Side-chain swaps in a nanobody against PYRAB11210

The surface that this nanobody covered on PYRAB11210, a UPF0127 protein from Pyrococcus abyssi, was largely hydrophobic: a spread of loops rich in aromatic side chains, with a helix and a strand also contributing. All structures and outcomes here were computed, and none was confirmed by experiment.

Target sequence: MGVIINESKSVKWEGKVEIADNFIKRAFGFMLRNPGHALIFILPFETRFNATIHGFFMLKSIDVIFLDSEKTVVDVTTLRPWRIYVPKKAAKYVIEGPVGLRKVLKVEVGDKVEWIT

Starting nanobody: QVQLVESGGGLVQPGGSLRLSCAASGFTGFFRTALVVGWFRQAPGQGLEAVAAILVTLDLIYYADSVKGRFTISRDNSKNTLYLQMNSLRAEDTAVYYCAALAPNSKDPFGGRIYWGQGTLVTVSS

In silico complex, binder last:
């Protein structure tokens, strides 16, 4: 169990928080899974086009929050199945989760976000 | 370096058939080791649309609702080639068709990279 915290707005989301810490987890993401928890990708470097996300074989839409290396929100979107999305700015961290995550966290570009697994 | 090259596009009448091919070069067995392989299309003035895809390890196949029963995706791993058989073609199938694959790449931030072909034009017109 874990928590995601929007420090800028003093709100949190509680639930399972998974780090995509191996190759398979990062490649599959939420493919063929119901997005009932948060999945966090830590990219090796801040990047824009290589932070492109895809909805291949996704069962449901997901909320996606893109963070720079300072954990400041740079983009927020909802990705539908079979869609591809390029973030508006370079990201170092990507948080994927159930639709509603962005509303609970009240995330906006410029907010600071942290998490505890 | 892996390259995907599409072929088989062209002009066809409504109700006709075409078979698209996508040959992978630069890595023998590419379509056997990929995670997802598939076909996407972009009609004039439209966004990119997934047409058909295979989740390789499970041999699970996806078709867009607009093409179910008319299109068949397949691959021949011995020829390192992905196919799209398109039957009962309609005017709304007119698009540039792209071969695409999600394959492991250790230098990619997500652990996999999407490879794209240059596209092949399919025109369905009477």
């Amino acid at each position: 169990m874990g928590v995601i915290i929007n420090e800028s707005k003093s709100v949190k989301w509680e639930g399972k928080v998974e780090i995509a810490d191996n190759f398979i987890k990062r490649a599959f993401g939420f493919m063929l899974r119901n997005p009932g928890h948060a999945l966090i990708f830590i990219l090796p470097f801040e990047t824009r086009f290589n932070a492109t996300i895809h909805g291949f074989f996704m069962l449901k839409s997901i909320d996606v929050i893109f963070l720079d290396s300072e954990k400041t929100v740079v983009d927020v979107t909802t990705l539908r199945p079979w869609r591809i999305y390029v973030p508006k700015k370079a990201a170092k961290y990507v948080i994927e989760g159930p639709v509603g995550l962005r509303k609970v966290l009240k995330v906006e570009v410029g907010d600071k976000v942290e998490w505890i697994t | 370096q892996v390259q995907l090259v599409e072929s088989g596009g062209g002009l066809v009448q409504p109700g006709g058939s075409l078979r698209l091919s996508c040959a992978a070069s630069g890595f023998t067995g590419f379509f056997r080791t990929a995670l997802v392989v598939g076909w996407f299309r972009q009609a004039p003035g439209q966004g990119l649309e997934a047409v058909a895809a295979i989740l390789v390890t499970l041999d699970l196949i996806y078709y867009a609702d607009s093409v179910k029963g008319r299109f068949t995706i397949s691959r021949d791993n011995s020829k390192n080639t992905l196919y799209l058989q398109m039957n009962s073609l309609r005017a709304e199938d007119t698009a540039v068709y792209y071969c695409a694959a999600l394959a492991p790449n250790s230098k990619d931030p997500f652990g996999g990279r999407i490879y794209w072909g240059q596209g092949t034009l399919v025109t369905v017109s009477s």

Numbering runs sequentially along each chain and follows no antibody scheme. At the start, binder residues from CDR1, CDR2 and the framework gathered around target Phe56, Phe57 and Trp82, while CDR3 reached target Phe23 and the region around Leu43. Each variant was made from the baseline, meaning the best design so far, and compared with it.

With I54M, L55N and P109A in place, the binder was predicted to fall far below the baseline. No reliable binding arrangement emerged. Binder Leu55 had rested against target Met31, Leu32 and Phe57, and binder Pro109 against target Leu43, Pro44 and Asn50, whereas binder Ile54 hardly reached the target. Making one hydrophobic contact polar and shrinking another may have done the damage.

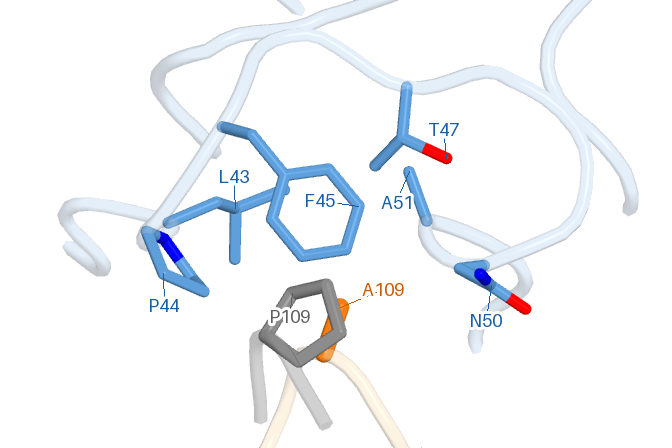
The P109A swap near target Leu43, Pro44 and Asn50, with the old side chain in gray, the new one in orange and target residues in blue. In every panel, a dashed line is a polar contact in that particular model; the text goes by what most predictions agree on, which may be fewer bonds.

For L58G with F110G, the prediction was weaker binding. Binder Leu58 had only grazed target Leu32, but binder Phe110 had nestled among target Phe41, Leu43, Ala51 and Val94, with a hydrogen bond between its backbone and that of target Ala27. Gly110 kept only glancing contacts, so the missing ring seemed the likelier cost.

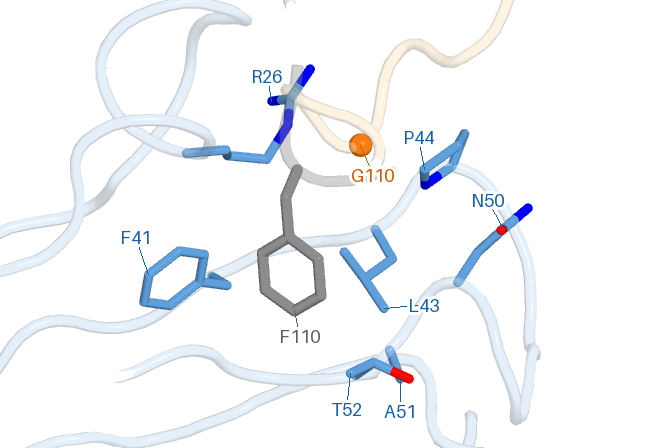
The F110G swap near target Phe41, Leu43 and Ala51.

A53V, F110D and G112V left the nanobody a far weaker predicted binder, which could not be placed on the target with confidence. Aspartate brought a charge to a position with hydrophobic surroundings, and the valines added bulk where binder Ala53 had met target Phe57 and Trp82 and binder Gly112 had skimmed target Phe23. Any of these could have contributed.

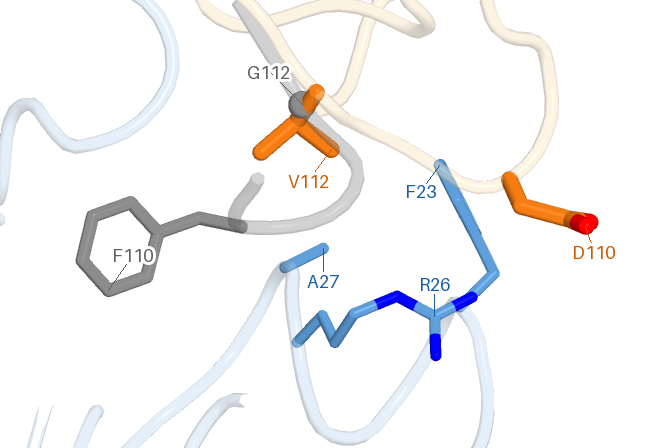
F110D and G112V near target Phe23, Arg26 and Ala27, with the old binder laid onto the new pose.

The short verdict on L58I, P104R and G112P was much better predicted binding, and all three entered the baseline. Binder Pro112 settled against Arg26 and Ala27 of the target helix, and may also have stiffened CDR3 by replacing a flexible glycine. Binder Arg104 lay against target Phe23, as proline had, while binder Ile58 made no lasting contact. The individual contributions could not be separated.

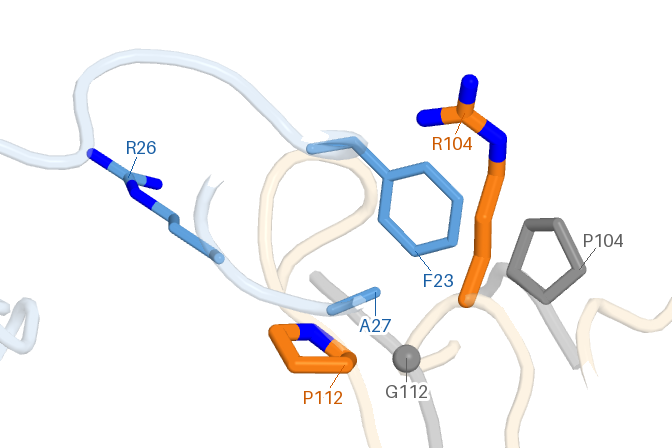
G112P and P104R beside target Phe23, Arg26 and Ala27.

Following L60M, predicted binding was reduced. Binder Leu60 in CDR2 had bridged target Leu32 and Phe57, but methionine held only Phe57, and several contacts shifted elsewhere. Although both side chains are hydrophobic, branched leucine probably fitted this spot better than the more flexible methionine.

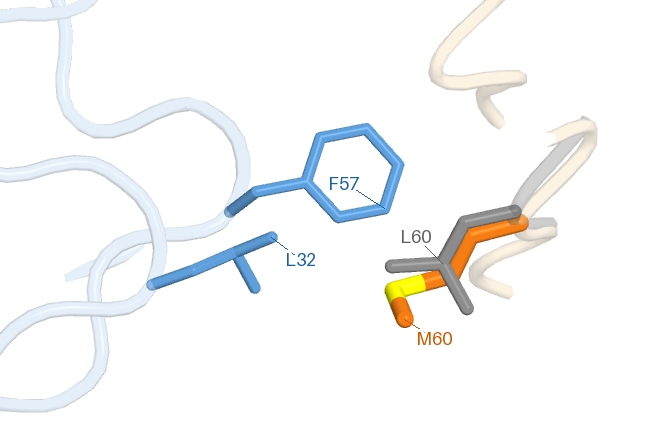
The L60M swap beside target Leu32 and Phe57.

With F110G in place, the modelled binder slightly outperformed the baseline, and the swap was kept. In the baseline, binder Phe110 no longer occupied its original hydrophobic site. Its contact was a backbone hydrogen bond to target Arg26, which glycine preserved. The ring had apparently become dispensable, suggesting that a swap from an unsuccessful variant can deserve another look once its loop has changed.

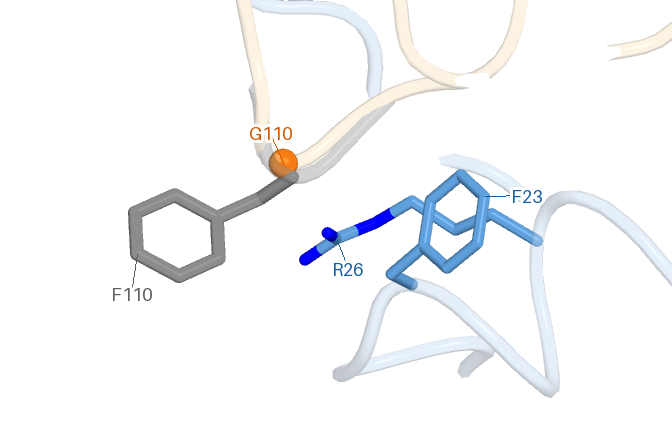
The F110G swap beside target Phe23 and Arg26.

On the next prediction, I54Y and D108W made binding weaker. Binder Tyr54, like isoleucine, only brushed target Phe57. Binder Trp108 spread across target Leu43, Pro44, Phe45, Thr47 and Asn50, where aspartate had scarcely reached Pro44. Meanwhile, binder Leu60 lost target Leu32 and binder Pro112 lost target Arg26, which may have outweighed the added surface.

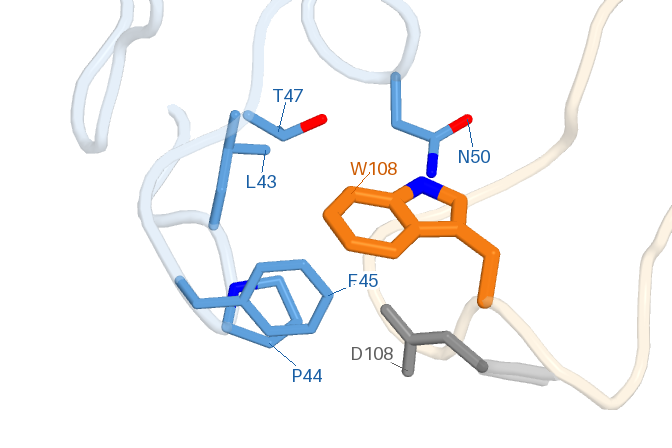
The D108W swap near target Leu43, Pro44, Phe45 and Asn50.

I58Y and P112K left the design a much weaker binder in the prediction. Binder Tyr58 gained contact with target Phe28 and Leu32, and binder Lys112 stayed against target Arg26 and Ala27, adding a hydrogen bond to the Arg26 backbone. These local gains did not explain the drop. Losing proline's rigidity might have, as might the separation of binder Leu60 from target Leu32 and binder Ile114 from target Ile84.

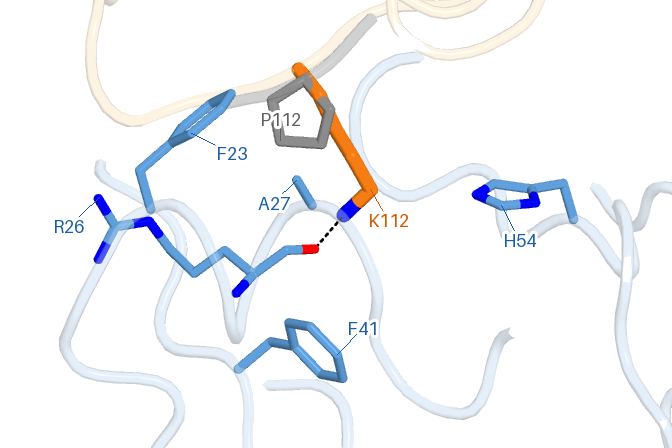
The P112K swap near target Phe23, Arg26 and Ala27.

In a word, the computed outcome of G110L with P112S was worse. Binder Leu110 kept the backbone hydrogen bond and leaned on target Asn22 and Arg26, but binder Ser112 held only target Ala27. Even a new salt bridge from binder Asp108 to target Arg26 did not rescue the variant. Removing proline was again a plausible cause.

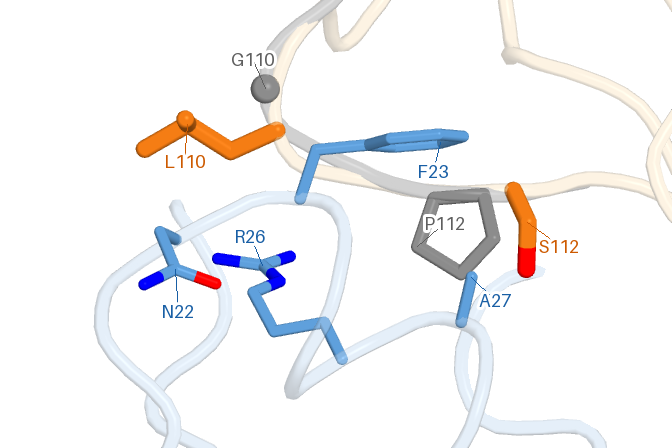
G110L and P112S beside target Asn22, Arg26 and Ala27.

Following T57I, R104P and N105D, modelled binding declined. Contacts at the swapped sites explained little: binder position 57 remained free of stable contact, 104 stayed against target Phe23, and 105 still skimmed target Asn50. Elsewhere, binder Ile114 lost target Ile84. The swaps also made CDR3 more negative, which may have mattered.

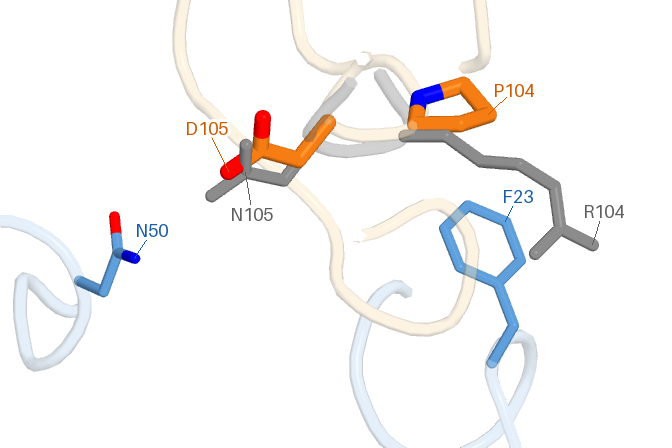
R104P and N105D beside target Phe23 and Asn50.

With T57V, R104E and D108Y in place, the binder was predicted to underperform the baseline by a wide margin. Binder Val57 just reached target Phe28, and binder Tyr108 gained contact with target Pro44, Thr47 and Asn50, while binder Pro112 traded target Arg26 for Phe23. Binder Glu104 still met target Phe23, but a negative charge generally suits an aromatic face poorly, making this swap a reasonable suspect.

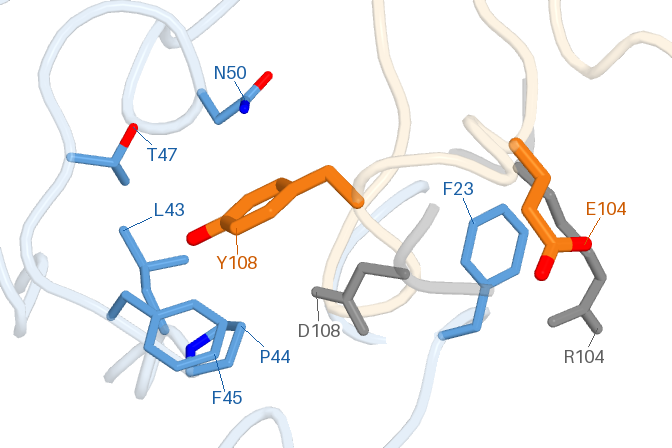
D108Y and R104E near target Phe23, Pro44, Thr47 and Asn50.

R104M alone was predicted to make binding far weaker, which isolated the value of binder Arg104. Methionine kept target Phe23 and added Ala27, yet the backbone hydrogen bond to target Arg26 moved from binder Gly110 to Pro109, and binder Leu55 and Leu60 lost target Met31 and Leu32, respectively. Arginine may have offered a cation–π attraction to the Phe23 ring, something methionine, glutamate and proline cannot supply.

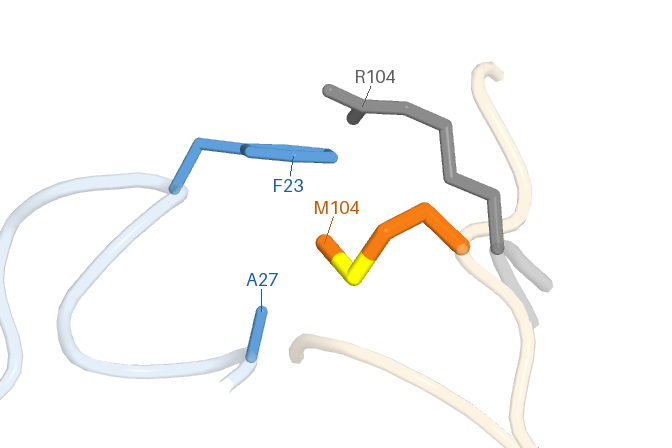
The R104M swap beside target Phe23 and Ala27.

A53V left the nanobody a weaker predicted binder. Valine touched target Phe57 and Trp82 just as alanine had, but among other shifts, binder Val36 lost target Phe57 and binder Leu60 lost target Leu32. The extra bulk probably nudged neighbours off an already snug patch.

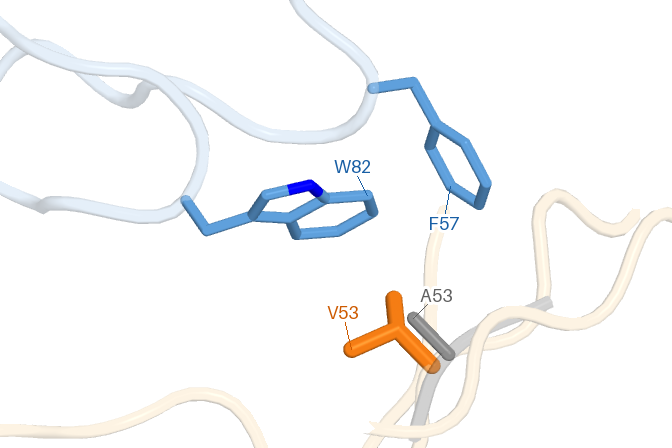
The A53V swap beside target Phe57 and Trp82.

The one-word prediction for D108Y with G111L was better, and both swaps joined the baseline. Binder Gly111 had only brushed target Phe23 and Arg26, whereas leucine reached across target Arg26, Pro44, Phe45 and Asn50. Binder Tyr108 met target Phe45, binder Asn105 gained a hydrogen bond to target Asn50, and binder Pro112 added target Phe23. Together the swaps appeared to fill space between the target's helix and a neighbouring loop.

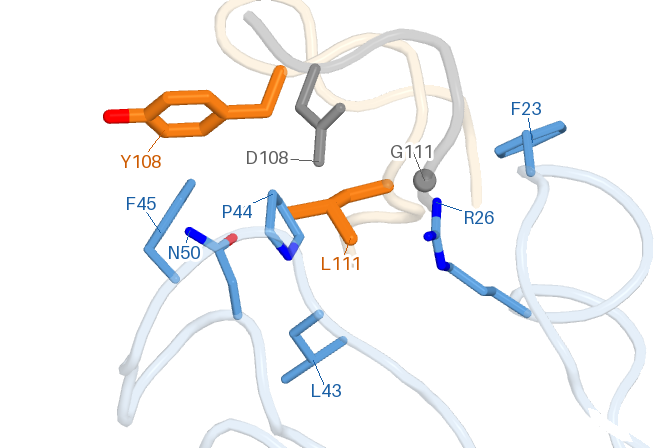
G111L and D108Y near target Arg26, Pro44, Phe45 and Asn50.

Following Y108D and P112S, computed binding was reduced. Binder Asp108 still touched target Phe45, but binder Ser112 kept only target Phe23, giving up Arg26 and Ala27. Binder Leu111 also lost target Arg26. This fitted the idea that proline held CDR3 against the helix, though removing tyrosine may have contributed.

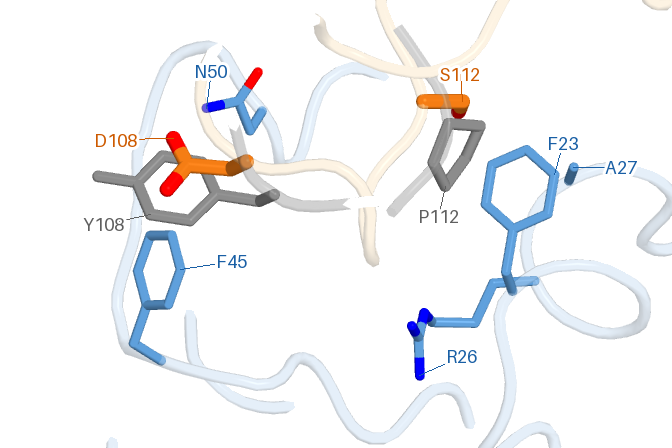
P112S and Y108D near target Phe23, Arg26, Ala27 and Phe45.

With L55Y and A103W in place, predicted binding fell far short of the baseline, and no dependable complex emerged. Binder Leu55 had fitted against target Met31 and Phe57, while binder Ala103 had lightly touched target Phe23. Either large aromatic replacement might have crowded the interface, but there were no trustworthy new contacts to check.

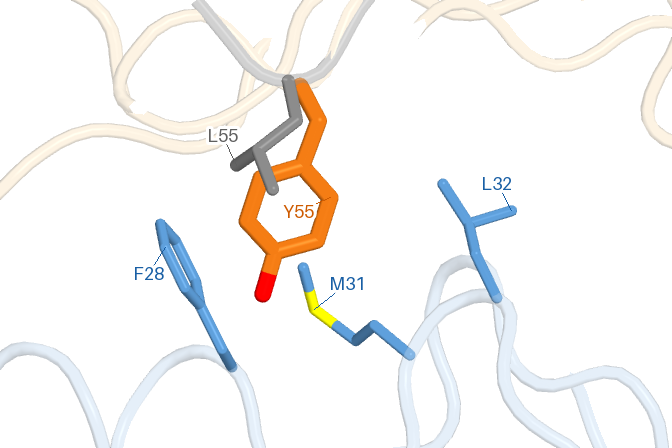
L55Y near target Phe28, Met31 and Leu32, with the old binder laid onto the new pose.

The best design overall carried L58I, P104R, D108Y, F110G, G111L and G112P. It was predicted to bind far better than the starting nanobody, and its interface was modelled with confidence.

Final sequence: QVQLVESGGGLVQPGGSLRLSCAASGFTGFFRTALVVGWFRQAPGQGLEAVAAILVTIDLIYYADSVKGRFTISRDNSKNTLYLQMNSLRAEDTAVYYCAALARNSKYPGLPRIYWGQGTLVTVSS

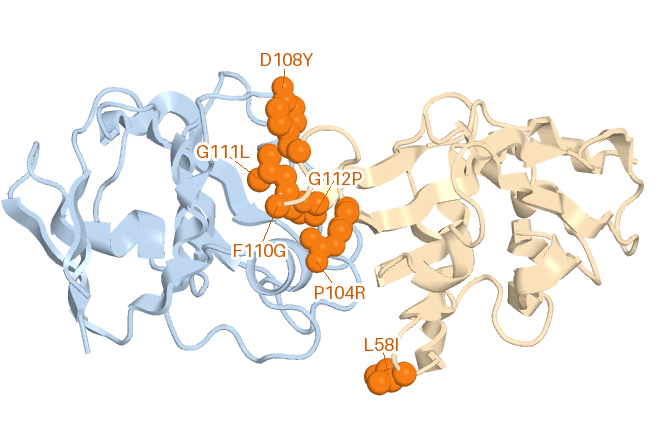
The whole final complex, with the target in pale blue, the binder in pale orange and side chains that differ from the start as orange spheres.

The predictions favored a binder that covered two regions. Around target Phe56, Phe57, Trp82 and Ile84, the interface was carried by hydrophobic and aromatic binder residues, including Val36, Phe40, Ala53, Leu55, Leu60, Tyr62, Leu102, Ile114 and Trp116. Most were never varied, but single swaps supported a small alanine at 53 and a branched leucine at 60.

Along the target helix and the loop around Phe45, the predictions favored arginine at binder position 104 and, slightly, glycine at 110 once the contact there ran through the backbone. Rigid Pro112, hydrophobic Leu111 and aromatic Tyr108 in the binder were supported only in combinations. The changes to avoid were replacing binder Arg104, enlarging Ala53, exchanging Leu60 for methionine and, less certainly, replacing Pro112 or Leu55. Added contact alone was a poor guide, since several variants gained new contacts while loosening established ones and were predicted to bind more weakly.